The binder covered a largely helical surface of Rpo4, a subunit of archaeal RNA polymerase, where nonpolar and aromatic side chains lay among charged residues and short loops. The starting design was a helical minibinder of 90 residues. All structures and changes in binding described here were computed, not measured.

Target sequence: MEIIKQIPINIPEMKGNIDAMKKRDKELNFRAKKVEEYLNNVTKTKTYKELKKELESAGITRLKEKHITLIINILPTDIDSLRTILSGENLTLKQEDLDKIMKIVKKHA

Starting binder: SRKRRAVRKYKRKLRRAFRRAARAFKRKKSRKSYRRAKRELEEILDEMGGLVSEVFREFAYIALARAHIHGKFEESLEALEALLELVILN

This is the structural model for those sequences.
Amino acid sequence: MEIIKQIPINIPEMKGNIDAMKKRDKELNFRAKKVEEYLNNVTKTKTYKELKKELESAGITRLKEKHITLIINILPTDIDSLRTILSGENLTLKQEDLDKIMKIVKKHA
Amino acid sequence: SRKRRAVRKYKRKLRRAFRRAARAFKRKKSRKSYRRAKRELEEILDEMGGLVSEVFREFAYIALARAHIHGKFEESLEALEALLELVILN
Repeated sequence: MEIIKQIPINIPEMKGNIDAMKKRDKELNFRAKKVEEYLNNVTKTKTYKELKKELESAGITRLKEKHITLIINILPTDIDSLRTILSGENLTLKQEDLDKIMKIVKKHA
Repeated sequence: SRKRRAVRKYKRKLRRAFRRAARAFKRKKSRKSYRRAKRELEEILDEMGGLVSEVFREFAYIALARAHIHGKFEESLEALEALLELVILN
């Protein structure tokens, strides 16, 4: 399953890979349909590319690509949720930076 | 078969870990609880080793994080279990 081994960590890109499997195999079994349903429920923002670009351009030096990808995949919509997921990456940002991220995320949620 | 036995084994471990995390999270919603749950998941993923890809590992972390943030542990667990079957049995 070459496509599965190379699925990007970004949920919209993962959904694209599932769609490619459907076209290639002509049939999506029950398990793949369940994964597809989950991905459809979690990929609700229409502007993921713009969201990524804005987070990259926010000027937050300690916020690396892996953190941006995590934010896009989770879409935390309050400061406590944002602190929580970043703490799992051992990243603590100052309030000013968290406010910038939250303003950006709320525009795309 | 060996693949089916591995799937059953790791589904049981994942199910147990997610449900333990859900109970701990409901009692006390905290960053500490999230980090503990993530560490438990990491241990299971490391045990699986080469049975699963980097994509599966990333999906698992996303499922756990979304469960914690949006409160749907069972739905996230079911999706993760379905992906495990897809990856190992196909």

Each mutant was made from, and compared with, the baseline, the best design up to that point. Mutations always refer to the binder.

## Mutant 1

V55Q+I62A+I69W+E78Y appeared, in the prediction, to bind far less strongly than the baseline. Originally, the mutated positions had touched target I7 and N73, the I74/S81/I85 patch, and K34. The mutant could not be placed reliably on the target, so no single mutation could be blamed.

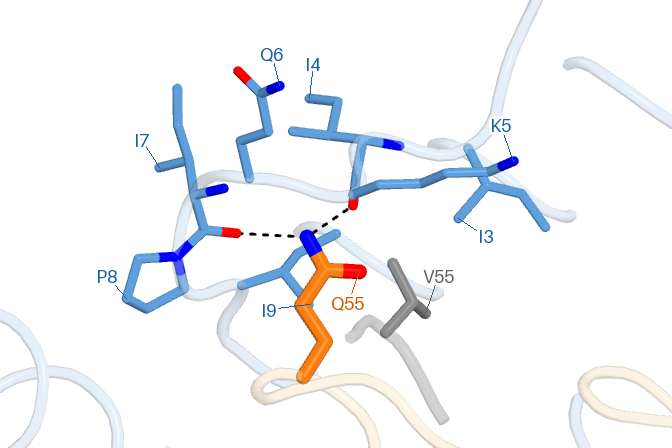
V55Q near target I7, P8 and I9, with the old side chain gray, the new one orange and target residues blue. Throughout, dashed lines are the polar contacts of just the one model drawn; the text counts only contacts that most of the models share.

## Mutant 2

With L86I, predicted affinity was maintained. In helix 4, leucine had rested on target A32, and isoleucine reached both A32 and R31. The site apparently accepted either of these similarly sized nonpolar shapes. The baseline kept leucine.

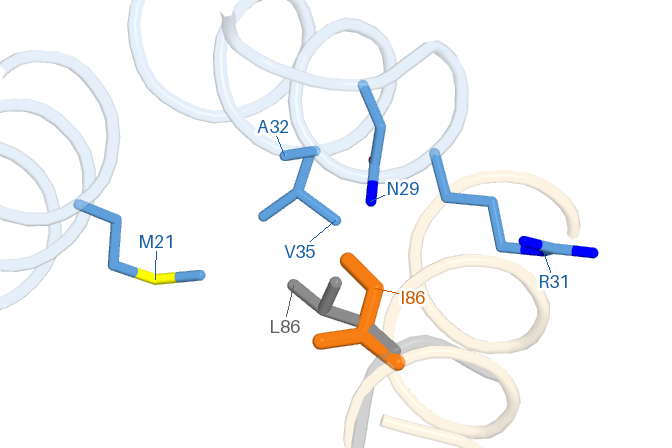
L86I beside target R31 and A32.

## Mutant 3

E78G left the binder about as potent in the model. The helix 4 glutamate had formed a salt bridge with target K34, which glycine hardly reached. That ion pair probably contributed little, as is common where water competes for charges. The mutation was not kept.

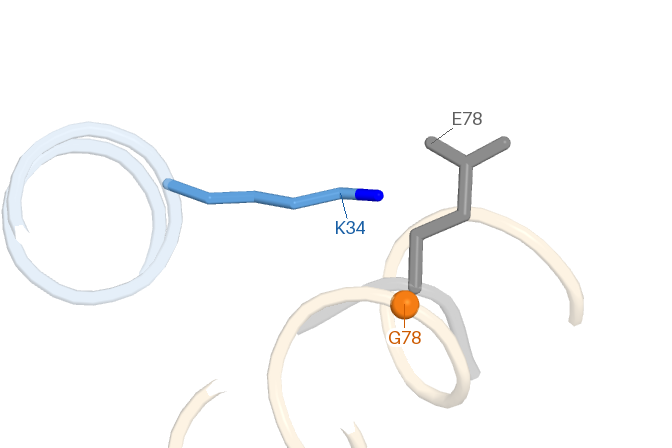
E78G opposite target K34.

## Mutant 4

R66H gave a better predicted binder and became the baseline. In helix 3, arginine had lain against target V42 and I74 and hydrogen-bonded to the backbone of N73 and I74. Histidine kept the V42 contact and bonded to target Y38 instead, while binder K29 gained a hydrogen bond to target S81. A compact ring may have suited this partly nonpolar site better than a long, charged chain.

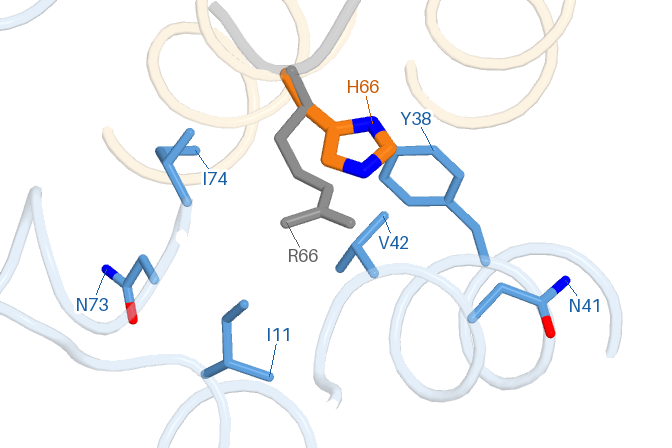
R66H among target Y38, V42, N73 and I74.

## Mutant 5

The predicted consequence of F59W was weakened binding. The helix 3 phenylalanine had nestled among target M14, V35, Y38 and L39. Tryptophan lost V35, and binder H66 and S76 lost their hydrogen bonds to target Y38, suggesting that the larger ring fitted poorly and disturbed its neighbors.

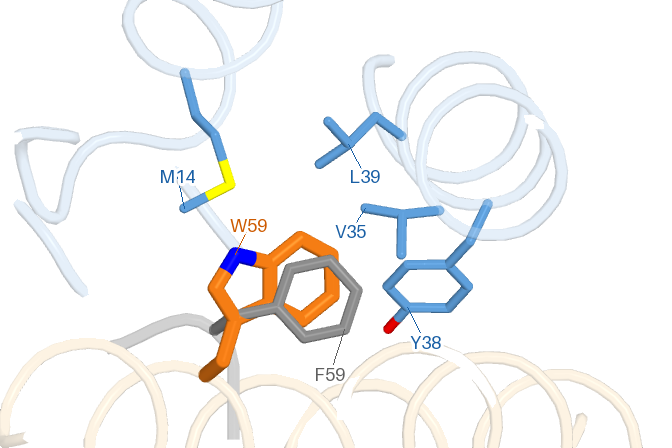
F59W among target M14, V35, Y38 and L39.

## Mutant 6

L83F seemed to bind more strongly in the model and was carried forward. In helix 4, leucine had touched only target V35, whereas phenylalanine also reached I18 and M21. The ring probably filled a hydrophobic space that leucine had left partly empty.

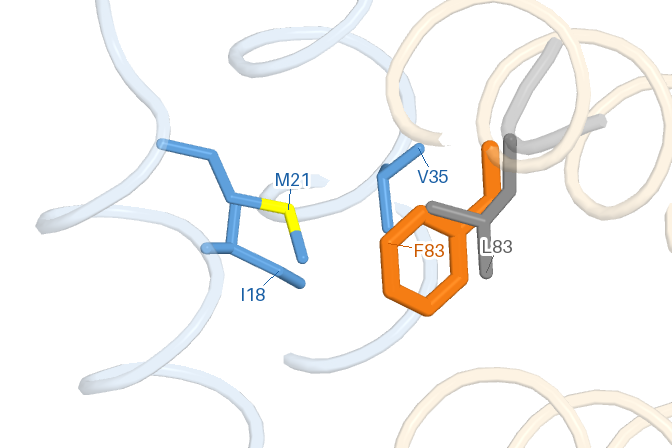
L83F against target I18, M21 and V35.

## Mutant 7

With R31A+Y34I+V55A+A79G, predicted affinity fell sharply. Binder R31 and Y34 had covered the target's R83 to G88 stretch, V55 had met target I9, M14 and N17, and A79 had met target Y38. No dependable complex emerged. Every replacement was smaller, so lost packing was a plausible cause, although the individual effects could not be separated.

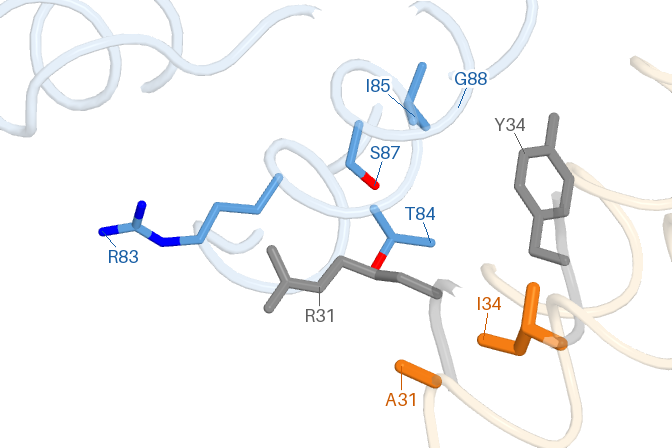
Y34I and R31A beside target R83, T84, I85, S87 and G88.

## Mutant 8

R31I+R35Y+F59Y+F83L rendered the binder far less potent in the prediction. I31 kept target T84 but lost R83 and S87, while Y35 hydrogen-bonded to the backbone of target S87 and G88. Y59 lost target V35, and L83 gave up target I18 and M21. Undoing the earlier gain at position 83 probably contributed, but its share was unknown.

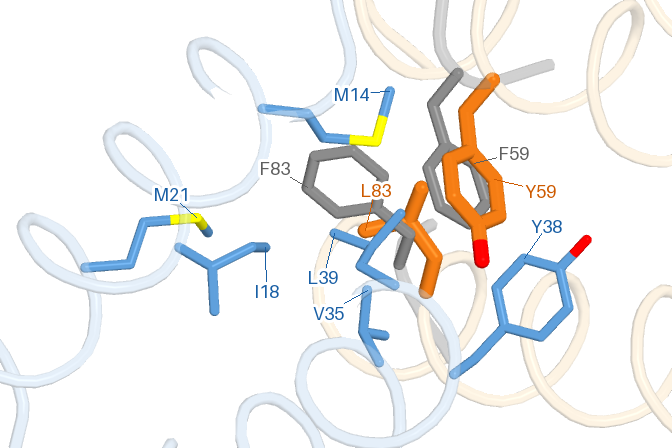
F59Y and F83L near target M14, I18, M21, V35 and Y38.

## Mutant 9

F59Y alone made a worse predicted binder. Tyrosine touched the same target residues as phenylalanine: M14, V35, Y38 and L39. The contacts therefore did not explain the loss, although burying a hydroxyl in a nonpolar pocket could have been costly.

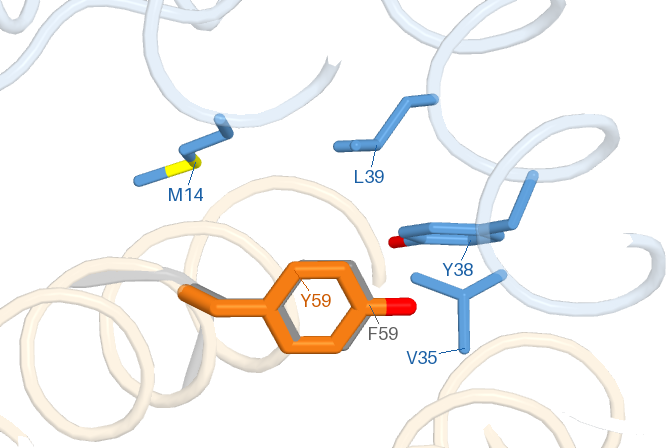
F59Y among target M14, V35, Y38 and L39.

## Mutant 10

The computed result of I62F was preserved binding. In helix 3, isoleucine had touched target M14, N73 and I74, and phenylalanine exchanged M14 for I11, Y38 and V42. Binder H66 meanwhile lost its hydrogen bond to target Y38, so gains and losses may have canceled. Isoleucine was retained.

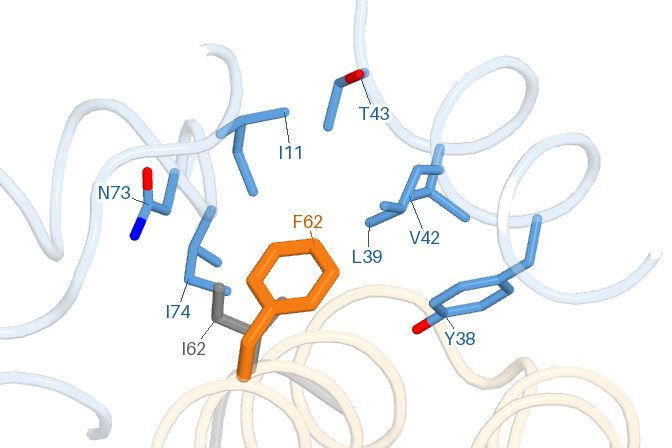
I62F among target I11, Y38, V42, N73 and I74.

## Mutant 11

I62Y appeared to bind less strongly than the baseline in the model. Tyrosine made the same exchange of contacts as phenylalanine had. That pointed to the hydroxyl, which presumably shed water near target I11 and V42 without finding a hydrogen-bond partner.

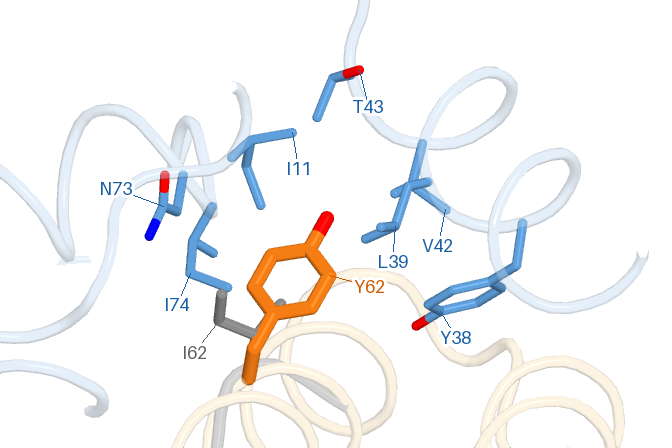
I62Y among target I11, Y38, V42, N73 and I74.

## Mutant 12

When F59W was tried again, now alongside F83, predicted affinity worsened greatly. Tryptophan kept target Y38 and L39 and reached I11, but lost M14 and V35. Binder I62 also lost target M14 and I74. With F83 sharing target V35, there may have been even less room for the larger ring.

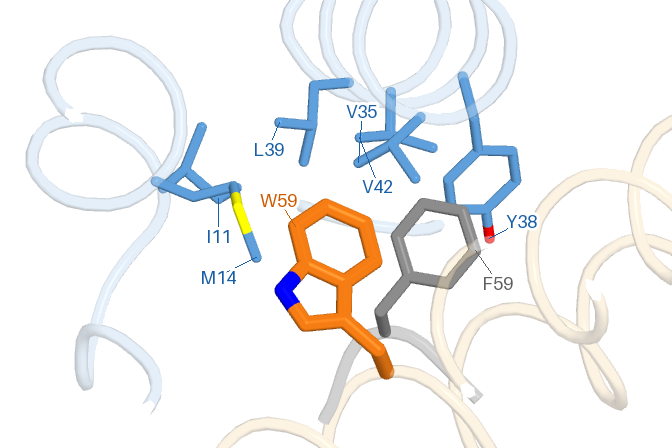
F59W near target I11, M14, V35, Y38 and L39.

## Mutant 13

A79V made the binder less potent in the model. The helix 4 alanine had sat against target Y38. Valine added V35, but binder E75 lost its contact with target Y38. A branched side chain probably crowded this close approach, and valine also favors helices less than alanine does.

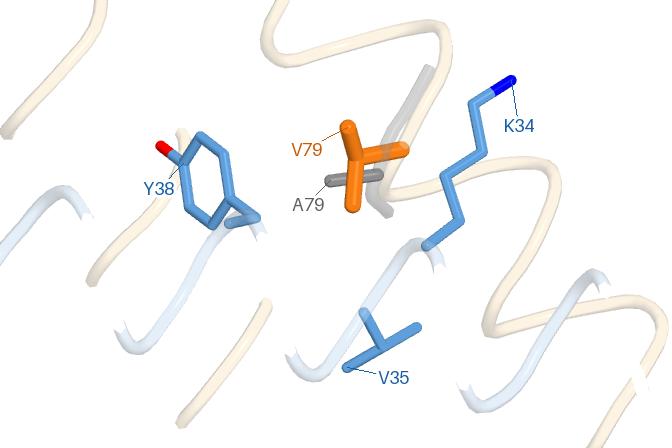
A79V beside target K34, V35 and Y38.

## Mutant 14

A65L yielded a poorer predicted binder. In helix 3, alanine had touched target I74, and leucine extended to I85. However, binder Y34 lost target I85 and G88, and binder R35 lost target S87. The added bulk seemed to displace helix 2 from its site.

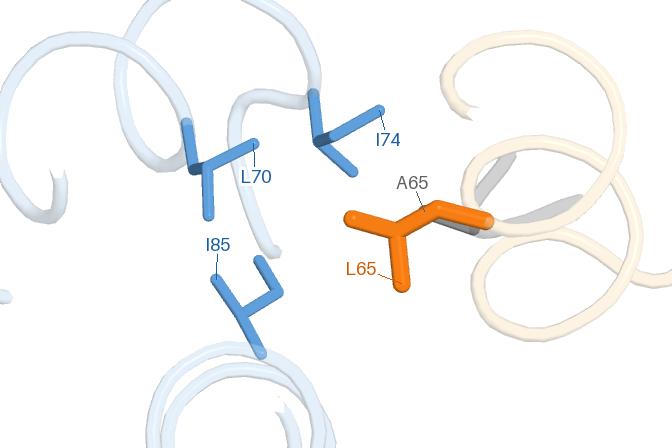
A65L near target L70, I74 and I85.

## Mutant 15

The predicted effect of R20K+F25P+H68F+S76A was strengthened binding, and this mutant became the baseline. Positions 20, in helix 1, and 25, in a loop, made no lasting target contact before or after. In helix 3, F68 met target T84, where histidine had made no stable contact. In helix 4, A76 stayed against target Y38 without serine's hydrogen bond.

Nearby, binder I69 gained target I74 and T84, while binder I62 lost target N73 and I74 and binder H66 lost its bond to target Y38. Added nonpolar packing may have helped, but no mutation was tested alone.

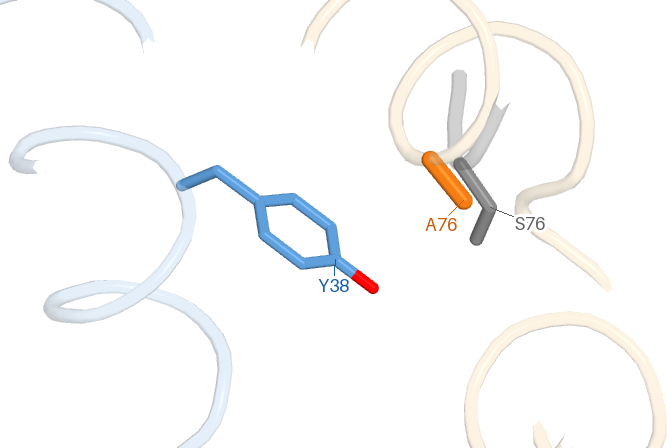
S76A against target Y38.

## Mutant 16

Y34D was predicted to bind far less strongly, and no reliable bound arrangement was found. The helix 2 tyrosine had lain across target T84, I85 and G88. Aspartate was probably too short to cover this patch, and its charge would have been costly to bury there.

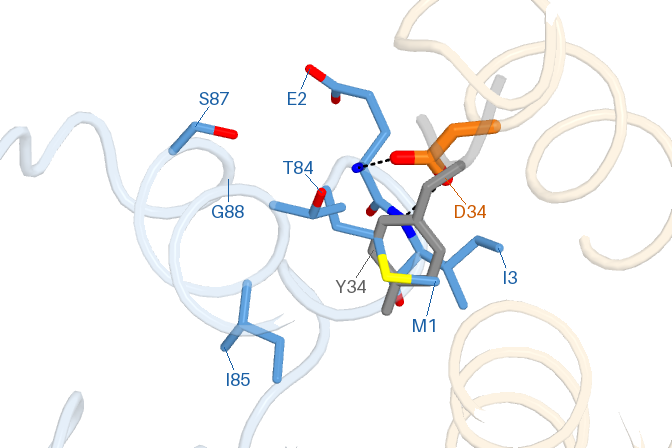
Y34D near target T84, I85, S87 and G88.

## Mutant 17

With R35Y, computed affinity declined. The helix 2 arginine had rested on target S87, whereas tyrosine only grazed S87, G88 and N90. A flexible chain may have followed this polar edge better than a rigid ring.

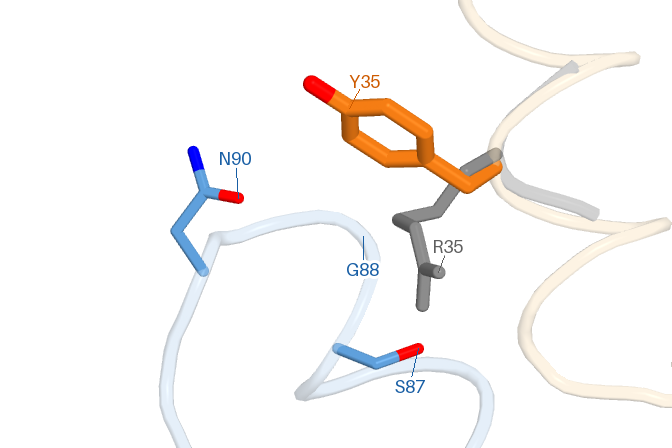
R35Y near target S87, G88 and N90.

## The resulting design

The best design was mutant 15, which carried R20K+F25P+R66H+H68F+S76A+L83F relative to the start. It was predicted to bind far better than the starting design, through a confidently modeled interface.

Final binder: SRKRRAVRKYKRKLRRAFRKAARAPKRKKSRKSYRRAKRELEEILDEMGGLVSEVFREFAYIALAHAFIHGKFEEALEALEAFLELVILN

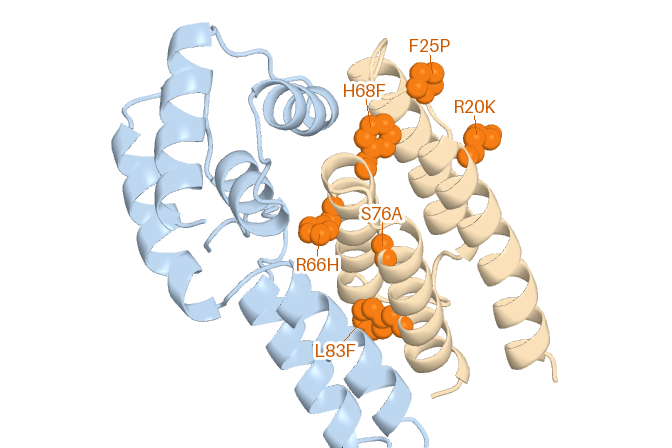
The final complex, with the target pale blue, the binder pale orange and side chains that differ from the start as orange spheres.

The predictions favored phenylalanine at binder positions 59 and 83, filling the hydrophobic surface formed by target M14, I18, M21, V35, Y38 and L39. They also favored tyrosine at 34 over target T84, I85 and G88, arginine at 35 on target S87, and histidine at 66 beside target V42 and I74. Binder I69 covered the target I74/I85 patch, although it was never varied alone, and F68 and A76 were supported only as part of a combination.

Small side chains were preferred at binder positions 65 and 79. Position 62 accepted isoleucine or phenylalanine, position 86 accepted leucine or isoleucine, and the salt bridge from position 78 appeared dispensable. The predictions argued against tyrosine at 35, 59 or 62, tryptophan at 59, aspartate at 34, and added bulk where alanine already met the target.